# Shaping an antibody against NPr

A methionine, the very first residue of the chain, sits at the edge of a patch of strands, loops and helix on the phosphocarrier protein NPr from Klebsiella oxytoca. NPr is the target here, and the binder is an antibody Fv. Nothing below is measured: the structures are predicted, and every effect on binding is a computed judgement of the modelled interface.

Target sequence: MTVKQTVEISNKLGMHARPAMKLFELMQNYDAEVLLRNDEGTVAEANSVIALLMLDSAKGRQIEIEANGPQEVEALAAVIALFNAGFDED

Starting design: VH: EVQLVESGGGLVQPGGSLRLSCAASGFTFSEYYMNWVRQAPGKGLEWVGEIRSKENKYTTHYAESVKGRFTISRDDSKNSLYLQMNSLKTEDTAVYYCARRGYDSSGNIFFDGGFDPWGQGTTVTVSS VL: DIVMTQTPLSLSVTPGQPASISCKSSQSLLLPIGINFLNWVLQKPGQSPQRLIYEASNRDSGVPDRFSGSGSGTDFTLKISRVEAEDVGVYYCMQVVRLYTFGQGTKLEIK

The predicted pose of the binder on its target:
């Protein structure tokens, strides 16, 4: 099984351009592939801002995060922390 | 009861080959990452390699000391983990353990679980 | 590679007395979610290794409360408040952030 965990979107504006950019920038620090899946089944690579925006996910929606690679543990932990911090918004 | 039982250890000459097996029972083997860890006589534990689940495309990782010589494989239909050891050296002499990547406190298979359980070990001796 | 360094490598303790084992990592094991990815493993004489503590401070099921883990980042400690004869063995710390690395082990003996 890949390393996975589900998080809830906690910032008021949800997954818009600023959170998507923060995720993209975060992924540059890790040798791991990270995928985000919304509760409708839409999948986005975390290193694609356009794909992240296509998740179109609001506050309160759940996102499944999956990481695979040499730094999958570090990457998953970092992404979870960013979601839990509400992308430093609000 | 969750169990791991290693077999296939023995005496082999330098440059030789040996194949170890680990039989798993009491859990859904196909869902777990599986590992080999070794312990040279009178020495500490040394991680050897990991094979991941089918969902992770059975990717493998190896310690630098064995890369290119050892190959980890698994057969989920037989609940079995394997270690093919080629070009053996005297420094490969050790007890070899199989170990399952354990759960964390939240029930996640991988996140922070370490190894739980470990098998009983099988002894490999590489000597001329 | 993350290097794990244990001290002492050998420890002889009178029964009923405390014991303390130090483990230091070459890189922080504290990840952004606030969890330290450090395990303690015990290998009793003639037995296979067994997980003792995970997440630096959480005892595994069935582990007596005289065992406690503490520390964060790069410095970790395993303490046994009152050593018993059944506690003899070799104690290893292990990082689980980037694959796996063990410390050298600390042999605990009763004197």
């Amino acid at each position: 099984m890949t390393v996975k965990q589900t998080v809830e979107i906690s910032n008021k504006l949800g997954m818009h351009a600023r959170p998507a950019m923060k995720l993209f920038e975060l992924m540059q620090n890790y040798d791991a592939e990270v995928l985000l899946r919304n509760d409708e089944g839409t999948v986005a690579e975390a290193n694609s801002v356009i794909a992240l925006l296509m998740l179109d996910s609001a506050k309160g929606r759940q996102i499944e995060i999956e990481a695979n690679g040499p730094q999958e543990v570090e990457a998953l932990a970092a992404v979870i922390a960013l979601f839990n911090a509400g992308f430093d918004e609000d | 009861e969750v169990q791991l039982v290693e077999s296939g250890g023995g005496l082999v000459q330098p440059g030789g080959s040996l194949r170890l097996s680990c039989a798993a029972s009491g859990f859904t083997f196909s869902e777990y990452y599986m590992n080999w860890v070794r312990q040279a006589p009178g020495k500490g534990l040394e991680w050897v390699g990991e094979i991941r689940s089918k969902e992770n495309k059975y990717t493998t990782h190896y310690a630098e000391s064995v890369k290119g010589r050892f190959t980890i494989s698994r057969d989920d239909s037989k609940n079995s983990l394997y270690l093919q050891m080629n070009s053996l050296k005297t420094e490969d002499t050790a007890v070899y353990y199989c170990a399952r990547r354990g759960y964390d406190s939240s029930g996640n298979i991988f996140f922070d679980g370490g190894f739980d359980p470990w098998g009983q070990g099988t002894t490999v001796t590489v000597s001329s | 590679d993350i290097v794990m360094t244990q001290t002492p490598l050998s420890l002889s303790v009178t029964p009923g007395q405390p014991a303390s084992i130090s483990c230091k990592s070459s890189q922080s094991l504290l990840l952004p979610i606030g969890i330290n990815f450090l395990n303690w493993v015990l290998q009793k004489p003639g037995q296979s290794p067994q997980r003792l503590i995970y997440e630096a401070s959480n005892r595994d099921s069935g582990v007596p409360d005289r065992f406690s883990g503490s520390g964060s980042g790069t410095d970790f400690t395993l303490k046994i408040s009152r050593v018993e004869a059944e506690d003899v063995g070799v104690y290893y710390c292990m990082q689980v952030v980037r694959l796996y690395t063990f410390g050298q082990g600390t042999k605990l003996e009763i004197k």

Numbering runs sequentially along each chain rather than following an antibody scheme. Binder residues are marked heavy or light, and all others belong to NPr. Each round is made on the current lead, the best design so far, and compared with it.

## Heavy CDR3 and light CDR3

Does heavy I109Y give the binder better affinity than the starting design has? Yes, predicted affinity is far better, and this becomes the current lead. The starting design cannot be placed on NPr with confidence, whereas the new one settles with heavy Tyr109, in CDR3, against Gln5 on a strand and Ile80 on the helix. A broad ring with a polar tip may suit this mixed surface, though there are no reliable earlier contacts for comparison.

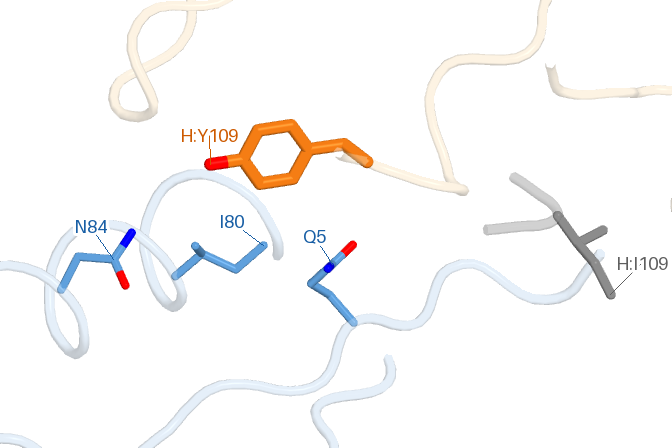
Heavy I109Y near Gln5, Ile80 and Asn84, with the old binder laid onto the new pose, the old side chain gray, the new one orange and target residues blue. Only one of the repeated predictions is pictured each time, with dashes for its possible hydrogen bonds; a bond that most other predictions lack is treated as absent in the text.

Would you expect heavy Y109T to loosen the binder's hold? Yes, the modelled hold loosens, so tyrosine stays. Heavy Thr109 hydrogen-bonds to Gln5 through its backbone but gives up the ring's packing. Heavy Phe111 also leaves Val73 and Leu76, and heavy Glu55 loses a salt bridge with Lys4. New contacts around Asn68, Pro70 and Glu72 apparently fail to compensate.

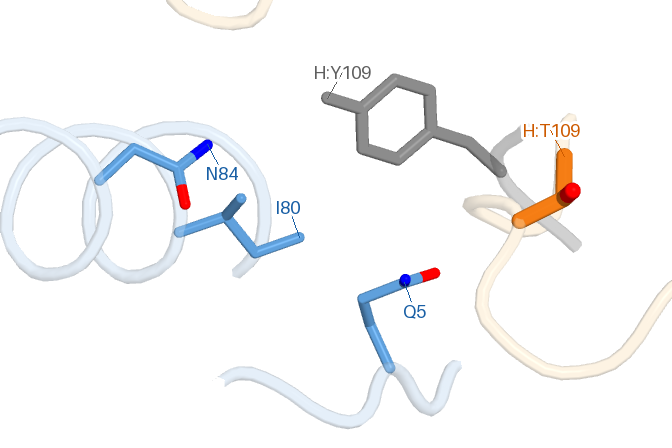
Heavy Y109T with Gln5, Ile80 and Asn84.

Would light V97I make the binder better? Probably not; predicted binding looks unchanged, and valine is kept. Light Val97, in CDR3, rests against Glu74, and the longer isoleucine reaches Val73 as well. Elsewhere, heavy Glu31 gains contact with Met1 while light Pro32 loses Ala78, so these small shifts may cancel.

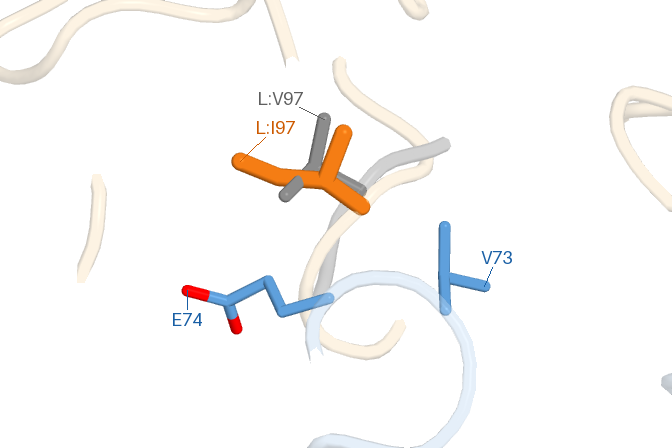
Light V97I beside Val73 and Glu74.

Do heavy E31D, F111Y and G113L together improve affinity over the current lead? Yes, computed affinity improves, and all three are carried forward. Heavy Asp31, in CDR1, keeps a backbone hydrogen bond with Met1 and now also packs against it. Heavy Tyr111 retains Leu76 but trades the phenylalanine's contacts with Val3, Val73 and Ile80 for a hydrogen bond to Gln5. Heavy position 113 has no lasting contact before or after.

Heavy Arg52 and heavy Arg101 also gain hydrogen bonds to the backbones of Gly69 and Met1, respectively, while heavy Tyr109 leaves Ile80. The added polar contacts may help, but no single swap can take the credit.

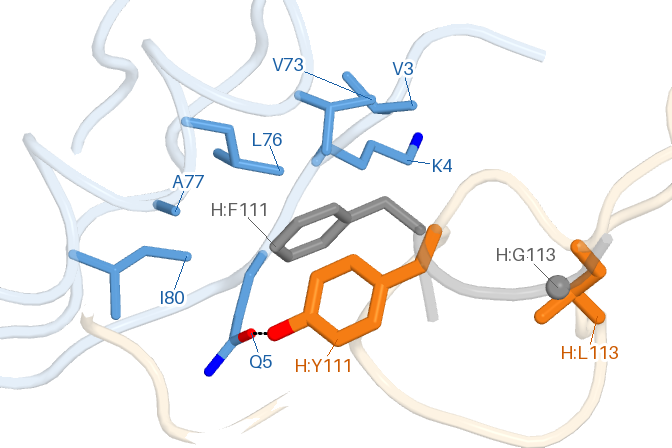
Heavy F111Y and G113L with Val3, Gln5, Val73, Leu76 and Ile80.

Should heavy F110W be expected to loosen the hold? Yes, it is predicted to loosen, and the swap is dropped. In the current lead, heavy Phe110 lies against Met1 and Lys4 and pairs with the Lys4 backbone. Tryptophan preserves the Lys4 contacts but loses Met1, which suggests that its larger ring system fits less well.

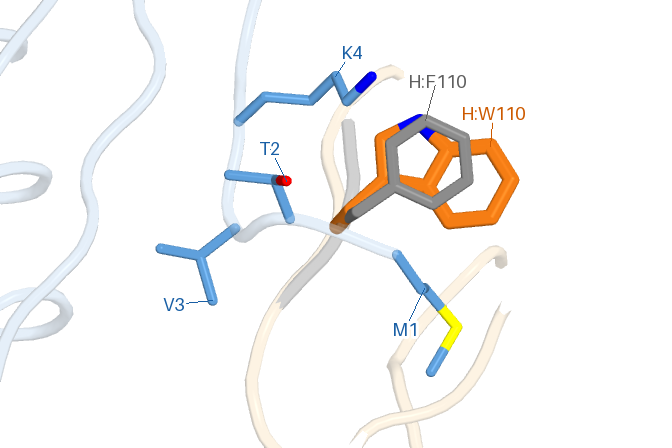
Heavy F110W alongside Met1, Thr2, Val3 and Lys4.

## Around the N-terminus and Glu72

Would heavy Y33H, R101M and Y111F, together with light P32Y, make a better binder? Probably not; the prediction is far worse, and the set is discarded. The antibody no longer has a dependable placement on NPr. Beforehand, heavy Tyr33 packs against Met1, heavy Tyr111 meets Gln5 and Leu76, and light Pro32 grazes Ala77 and Ala81. Heavy Arg101 bonds to the Met1 backbone and forms a salt bridge with Glu72. Methionine cannot supply that charge, making heavy R101M a plausible culprit, although four simultaneous swaps leave the cause open.

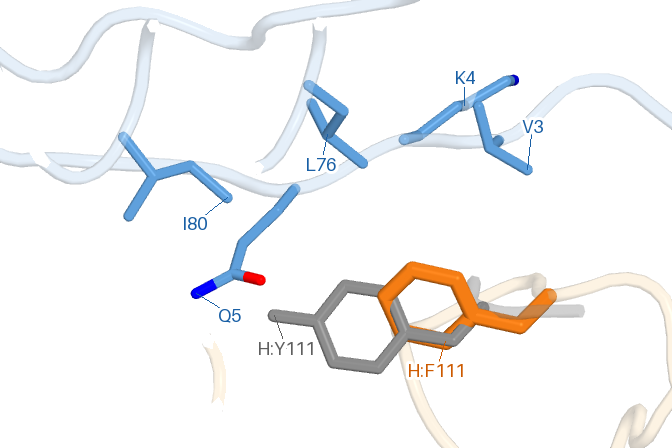
Heavy Y111F with Val3, Lys4, Gln5, Leu76 and Ile80.

Does heavy Y33H alone give better affinity than the current lead has? Yes, modelled affinity is better, and the swap is adopted. The tyrosine in CDR1 packs against Met1, whereas the smaller histidine only brushes it, so the contacts do not explain the gain. The result does show that a helpful swap can hide inside a failing combination.

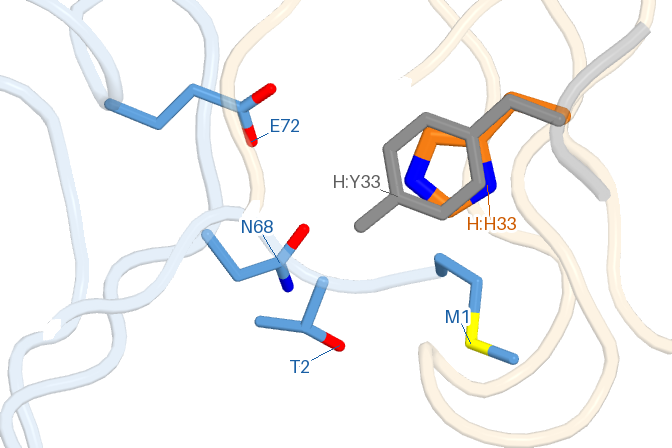
Heavy Y33H near Met1, Thr2, Asn68 and Glu72.

Would you expect heavy Y111F, on its own, to loosen the hold? No, the predicted hold is about the same, and tyrosine remains. Removing the hydroxyl costs the hydrogen bond to Gln5, but the ring keeps Leu76 and adds Val3. The backbones of heavy Asn108 and heavy Tyr109 now bond to Gln5, perhaps making up the difference.

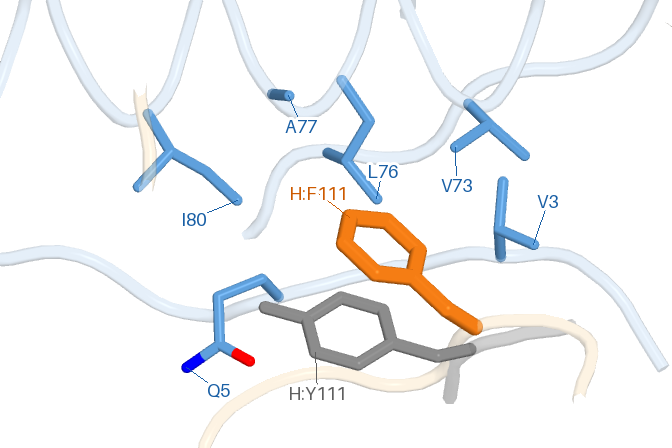
Heavy Y111F among Val3, Gln5, Val73, Leu76 and Ile80.

Would heavy Y32H, S106T, D112G and G114T improve the binder? Probably, yes; predicted binding is better, and all four join the current lead. Heavy His32 packs against Met1, which the tyrosine only skims. Heavy Asp112 sits close to Glu72, another negative charge, and glycine removes that pairing. Heavy positions 106 and 114 make no consistent contact in either form, and heavy Tyr111 loses its bond to Gln5. Less repulsion and a closer fit at Met1 are both reasonable explanations, but this round cannot separate them.

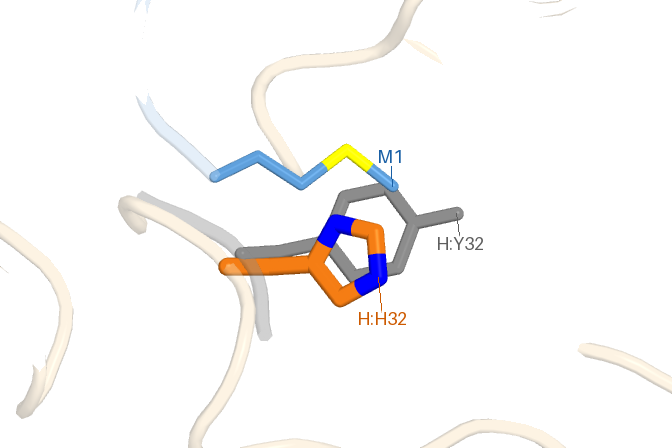
Heavy Y32H next to Met1.

## Heavy CDR3 between strand and helix

Does heavy F110L improve on the current lead's affinity? No, computed affinity is far poorer, so phenylalanine stays. The loop now sits differently than in the tryptophan round, with heavy Phe110 on a hydrophobic patch formed by Val3, Val73, Leu76, Ala77 and Ile80. Leucine loses Val3 and Ile80, while heavy Asn56 leaves Asn68 and light Leu99 leaves Pro70. Since both a larger and a smaller side chain fare worse, phenylalanine's size and shape seem to matter beyond simple hydrophobicity.

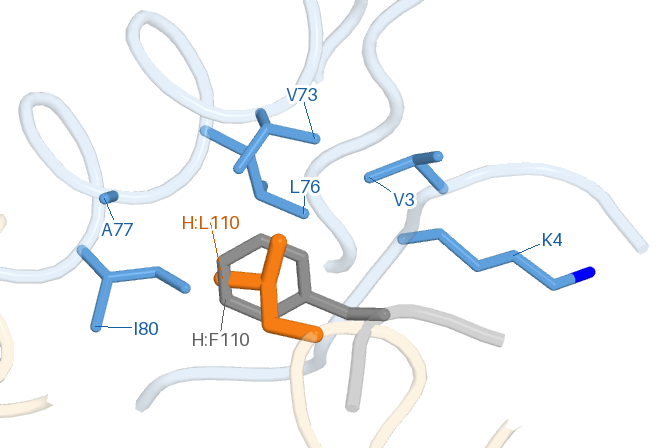
Heavy F110L with Val3, Val73, Leu76, Ala77 and Ile80.

Is heavy R101K likely to loosen the hold? No, the modelled hold is essentially unchanged, and arginine is retained. Lysine forms the same salt bridge with Glu72. Positive charge therefore appears to be the useful property here, which fits the collapse of the set containing heavy R101M without proving its cause.

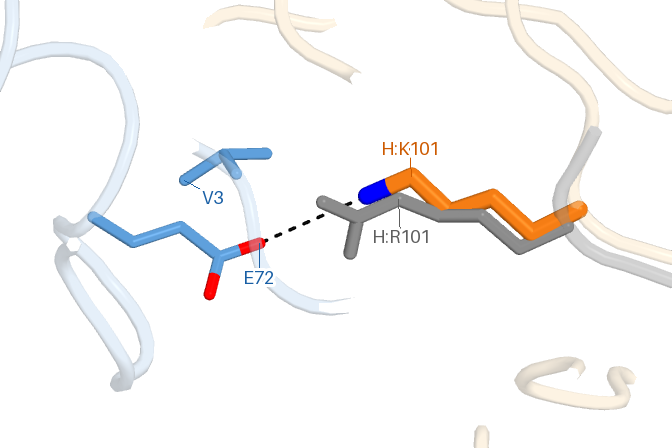
Heavy R101K near Val3 and Glu72.

Would heavy Y109I, restoring the starting residue, make the binder better? Probably not; the prediction looks unchanged, and tyrosine stays. Heavy Tyr109 by now lies against Met1 instead of Gln5 and Ile80, and isoleucine covers both Met1 and Lys4. The ring that matters so much in the first round seems dispensable once the loop has shifted and other contacts have formed.

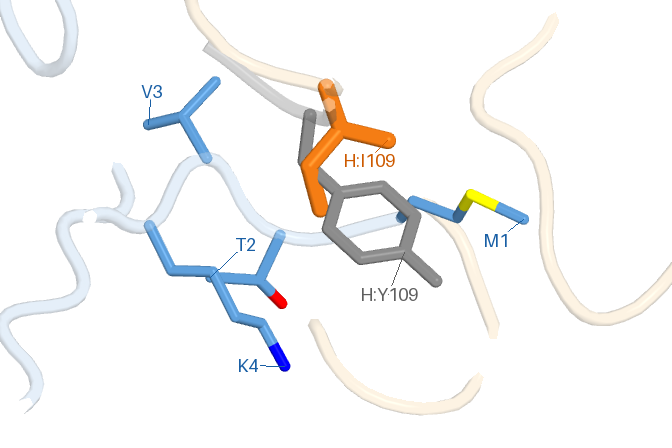
Heavy Y109I beside Met1, Thr2, Val3 and Lys4.

Does heavy G102H give better affinity than the current lead has? Yes, predicted affinity rises, and the swap is kept. Neither glycine nor histidine makes stable contact with NPr, but neighbouring heavy Tyr103 gains packing against Val3. The benefit may be indirect, since replacing a flexible glycine can narrow the shapes a loop adopts.

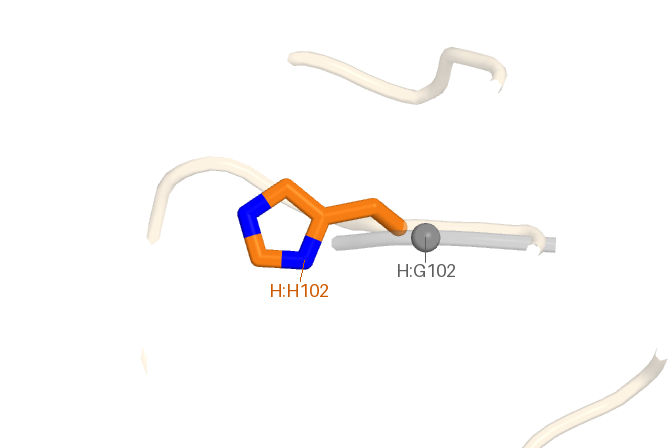
Heavy G102H, with no target residue near enough to be drawn.

## Along the helix and the strand edge

Would you expect heavy E55S with light L31N and P32I to loosen the hold? Yes, the computed hold loosens, and none is kept. In heavy CDR2, serine removes a negative charge near Glu66 but sacrifices a hydrogen bond to Thr2. Light Leu31, in CDR1, spans Val73, Glu74 and Ala77, whereas asparagine reaches only Ala77. Light Ile32 keeps Ala77 but loses the proline's contact with Ala81. Thinner packing along the helix could explain the decline, though the lost hydrogen bond may share the blame.

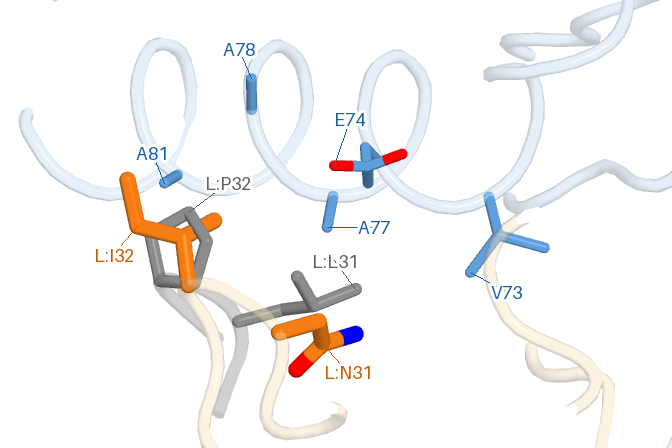
Light L31N and P32I with Val73, Glu74, Ala77, Ala78 and Ala81.

Would light L99W make the binder better? Probably not; it looks far worse in the prediction, and leucine stays. Both side chains rest on Pro70, so the local contact does not explain the drop. Across the interface, heavy Glu55 and heavy Asn56 lose their existing hydrogen bonds to Thr2, and the latter leaves Asn68 and bonds to the Thr2 backbone instead. The bulky ring may be nudging the whole antibody out of position.

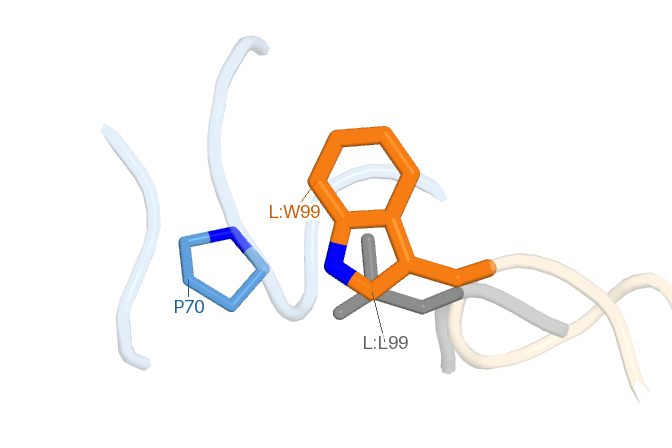
Light L99W beside Pro70.

Does light P32F improve affinity over the current lead? No, expected affinity is about equal, and proline remains. Light Pro32 touches Ala77 and Ala81, whereas phenylalanine moves to Ala78. These small alanines offer a shallow surface that seems to accept a ring without rewarding it. That tolerance hints that the earlier sets containing light P32Y and P32I could have suffered from their other swaps.

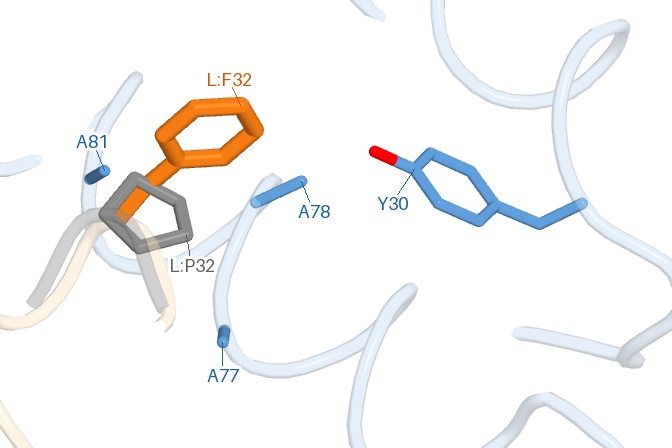
Light P32F near Tyr30, Ala77, Ala78 and Ala81 of the target.

Would you expect heavy Y109G to loosen the hold? No, the predicted hold is about the same, and the current lead stands. Heavy Tyr109 packs against Met1 and Lys4 and pairs with the Lys4 backbone. Glycine loses that packing but pairs with Thr2, while heavy Thr106 and heavy Gly107 add backbone hydrogen bonds to Lys4 and Thr2, respectively. The loop apparently can grip this edge through its main chain.

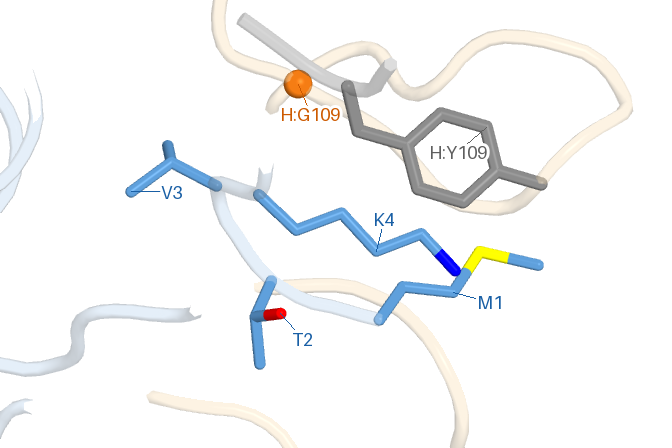
Heavy Y109G alongside Met1, Thr2, Val3 and Lys4.

## The whole interface

The best design overall comes from the heavy G102H round. It has a confidently modelled interface and is predicted to bind far better than the start. It carries heavy E31D, Y32H, Y33H, G102H, S106T, I109Y, F111Y, D112G, G113L and G114T, with the light chain unchanged.

Final design: VH: EVQLVESGGGLVQPGGSLRLSCAASGFTFSDHHMNWVRQAPGKGLEWVGEIRSKENKYTTHYAESVKGRFTISRDDSKNSLYLQMNSLKTEDTAVYYCARRHYDSTGNYFYGLTFDPWGQGTTVTVSS VL: DIVMTQTPLSLSVTPGQPASISCKSSQSLLLPIGINFLNWVLQKPGQSPQRLIYEASNRDSGVPDRFSGSGSGTDFTLKISRVEAEDVGVYYCMQVVRLYTFGQGTKLEIK

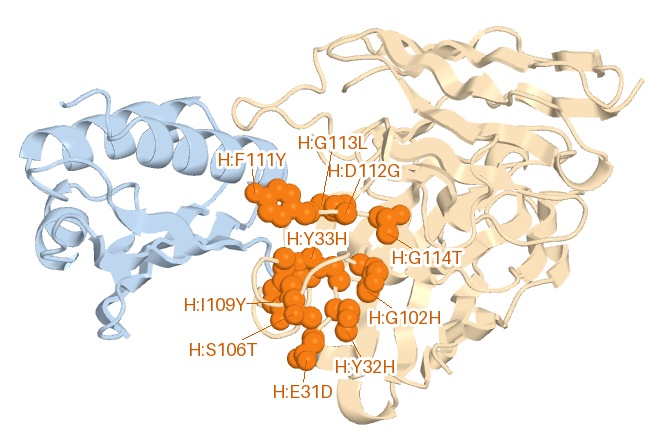
The whole final complex, with NPr pale blue, the binder pale orange and side chains that differ from the start as orange spheres.

What does NPr want from a binder? On the helix, the predictions favor phenylalanine at heavy 110, against Val73, Leu76, Ala77 and Ile80, supported by nonpolar light Leu31, Pro32, Ile33 and Phe37. At the acidic start of that helix they favor positive charge: arginine or lysine at heavy 101 pairs with Glu72. Heavy Arg52 also pairs with Glu72, and light Arg98 with Glu74, though neither is tested by a swap.

Around Met1, the favored design places heavy Asp31, His32, His33 and Tyr103, while heavy Glu55 and Asn56 hydrogen-bond to Thr2. Histidines at heavy 33 and heavy 102 each improve predicted binding on their own. Tyrosine at heavy 109 helps establish the pose but later proves replaceable, and heavy 111 accepts either tyrosine or phenylalanine.

The predictions argue against leucine or tryptophan at heavy 110, and against tryptophan in place of light Leu99 at Pro70. More tentatively, because the evidence comes from combined swaps, they favor keeping the charge at heavy 101, keeping light 31 hydrophobic, and avoiding an acidic side chain at heavy 112, beside Glu72.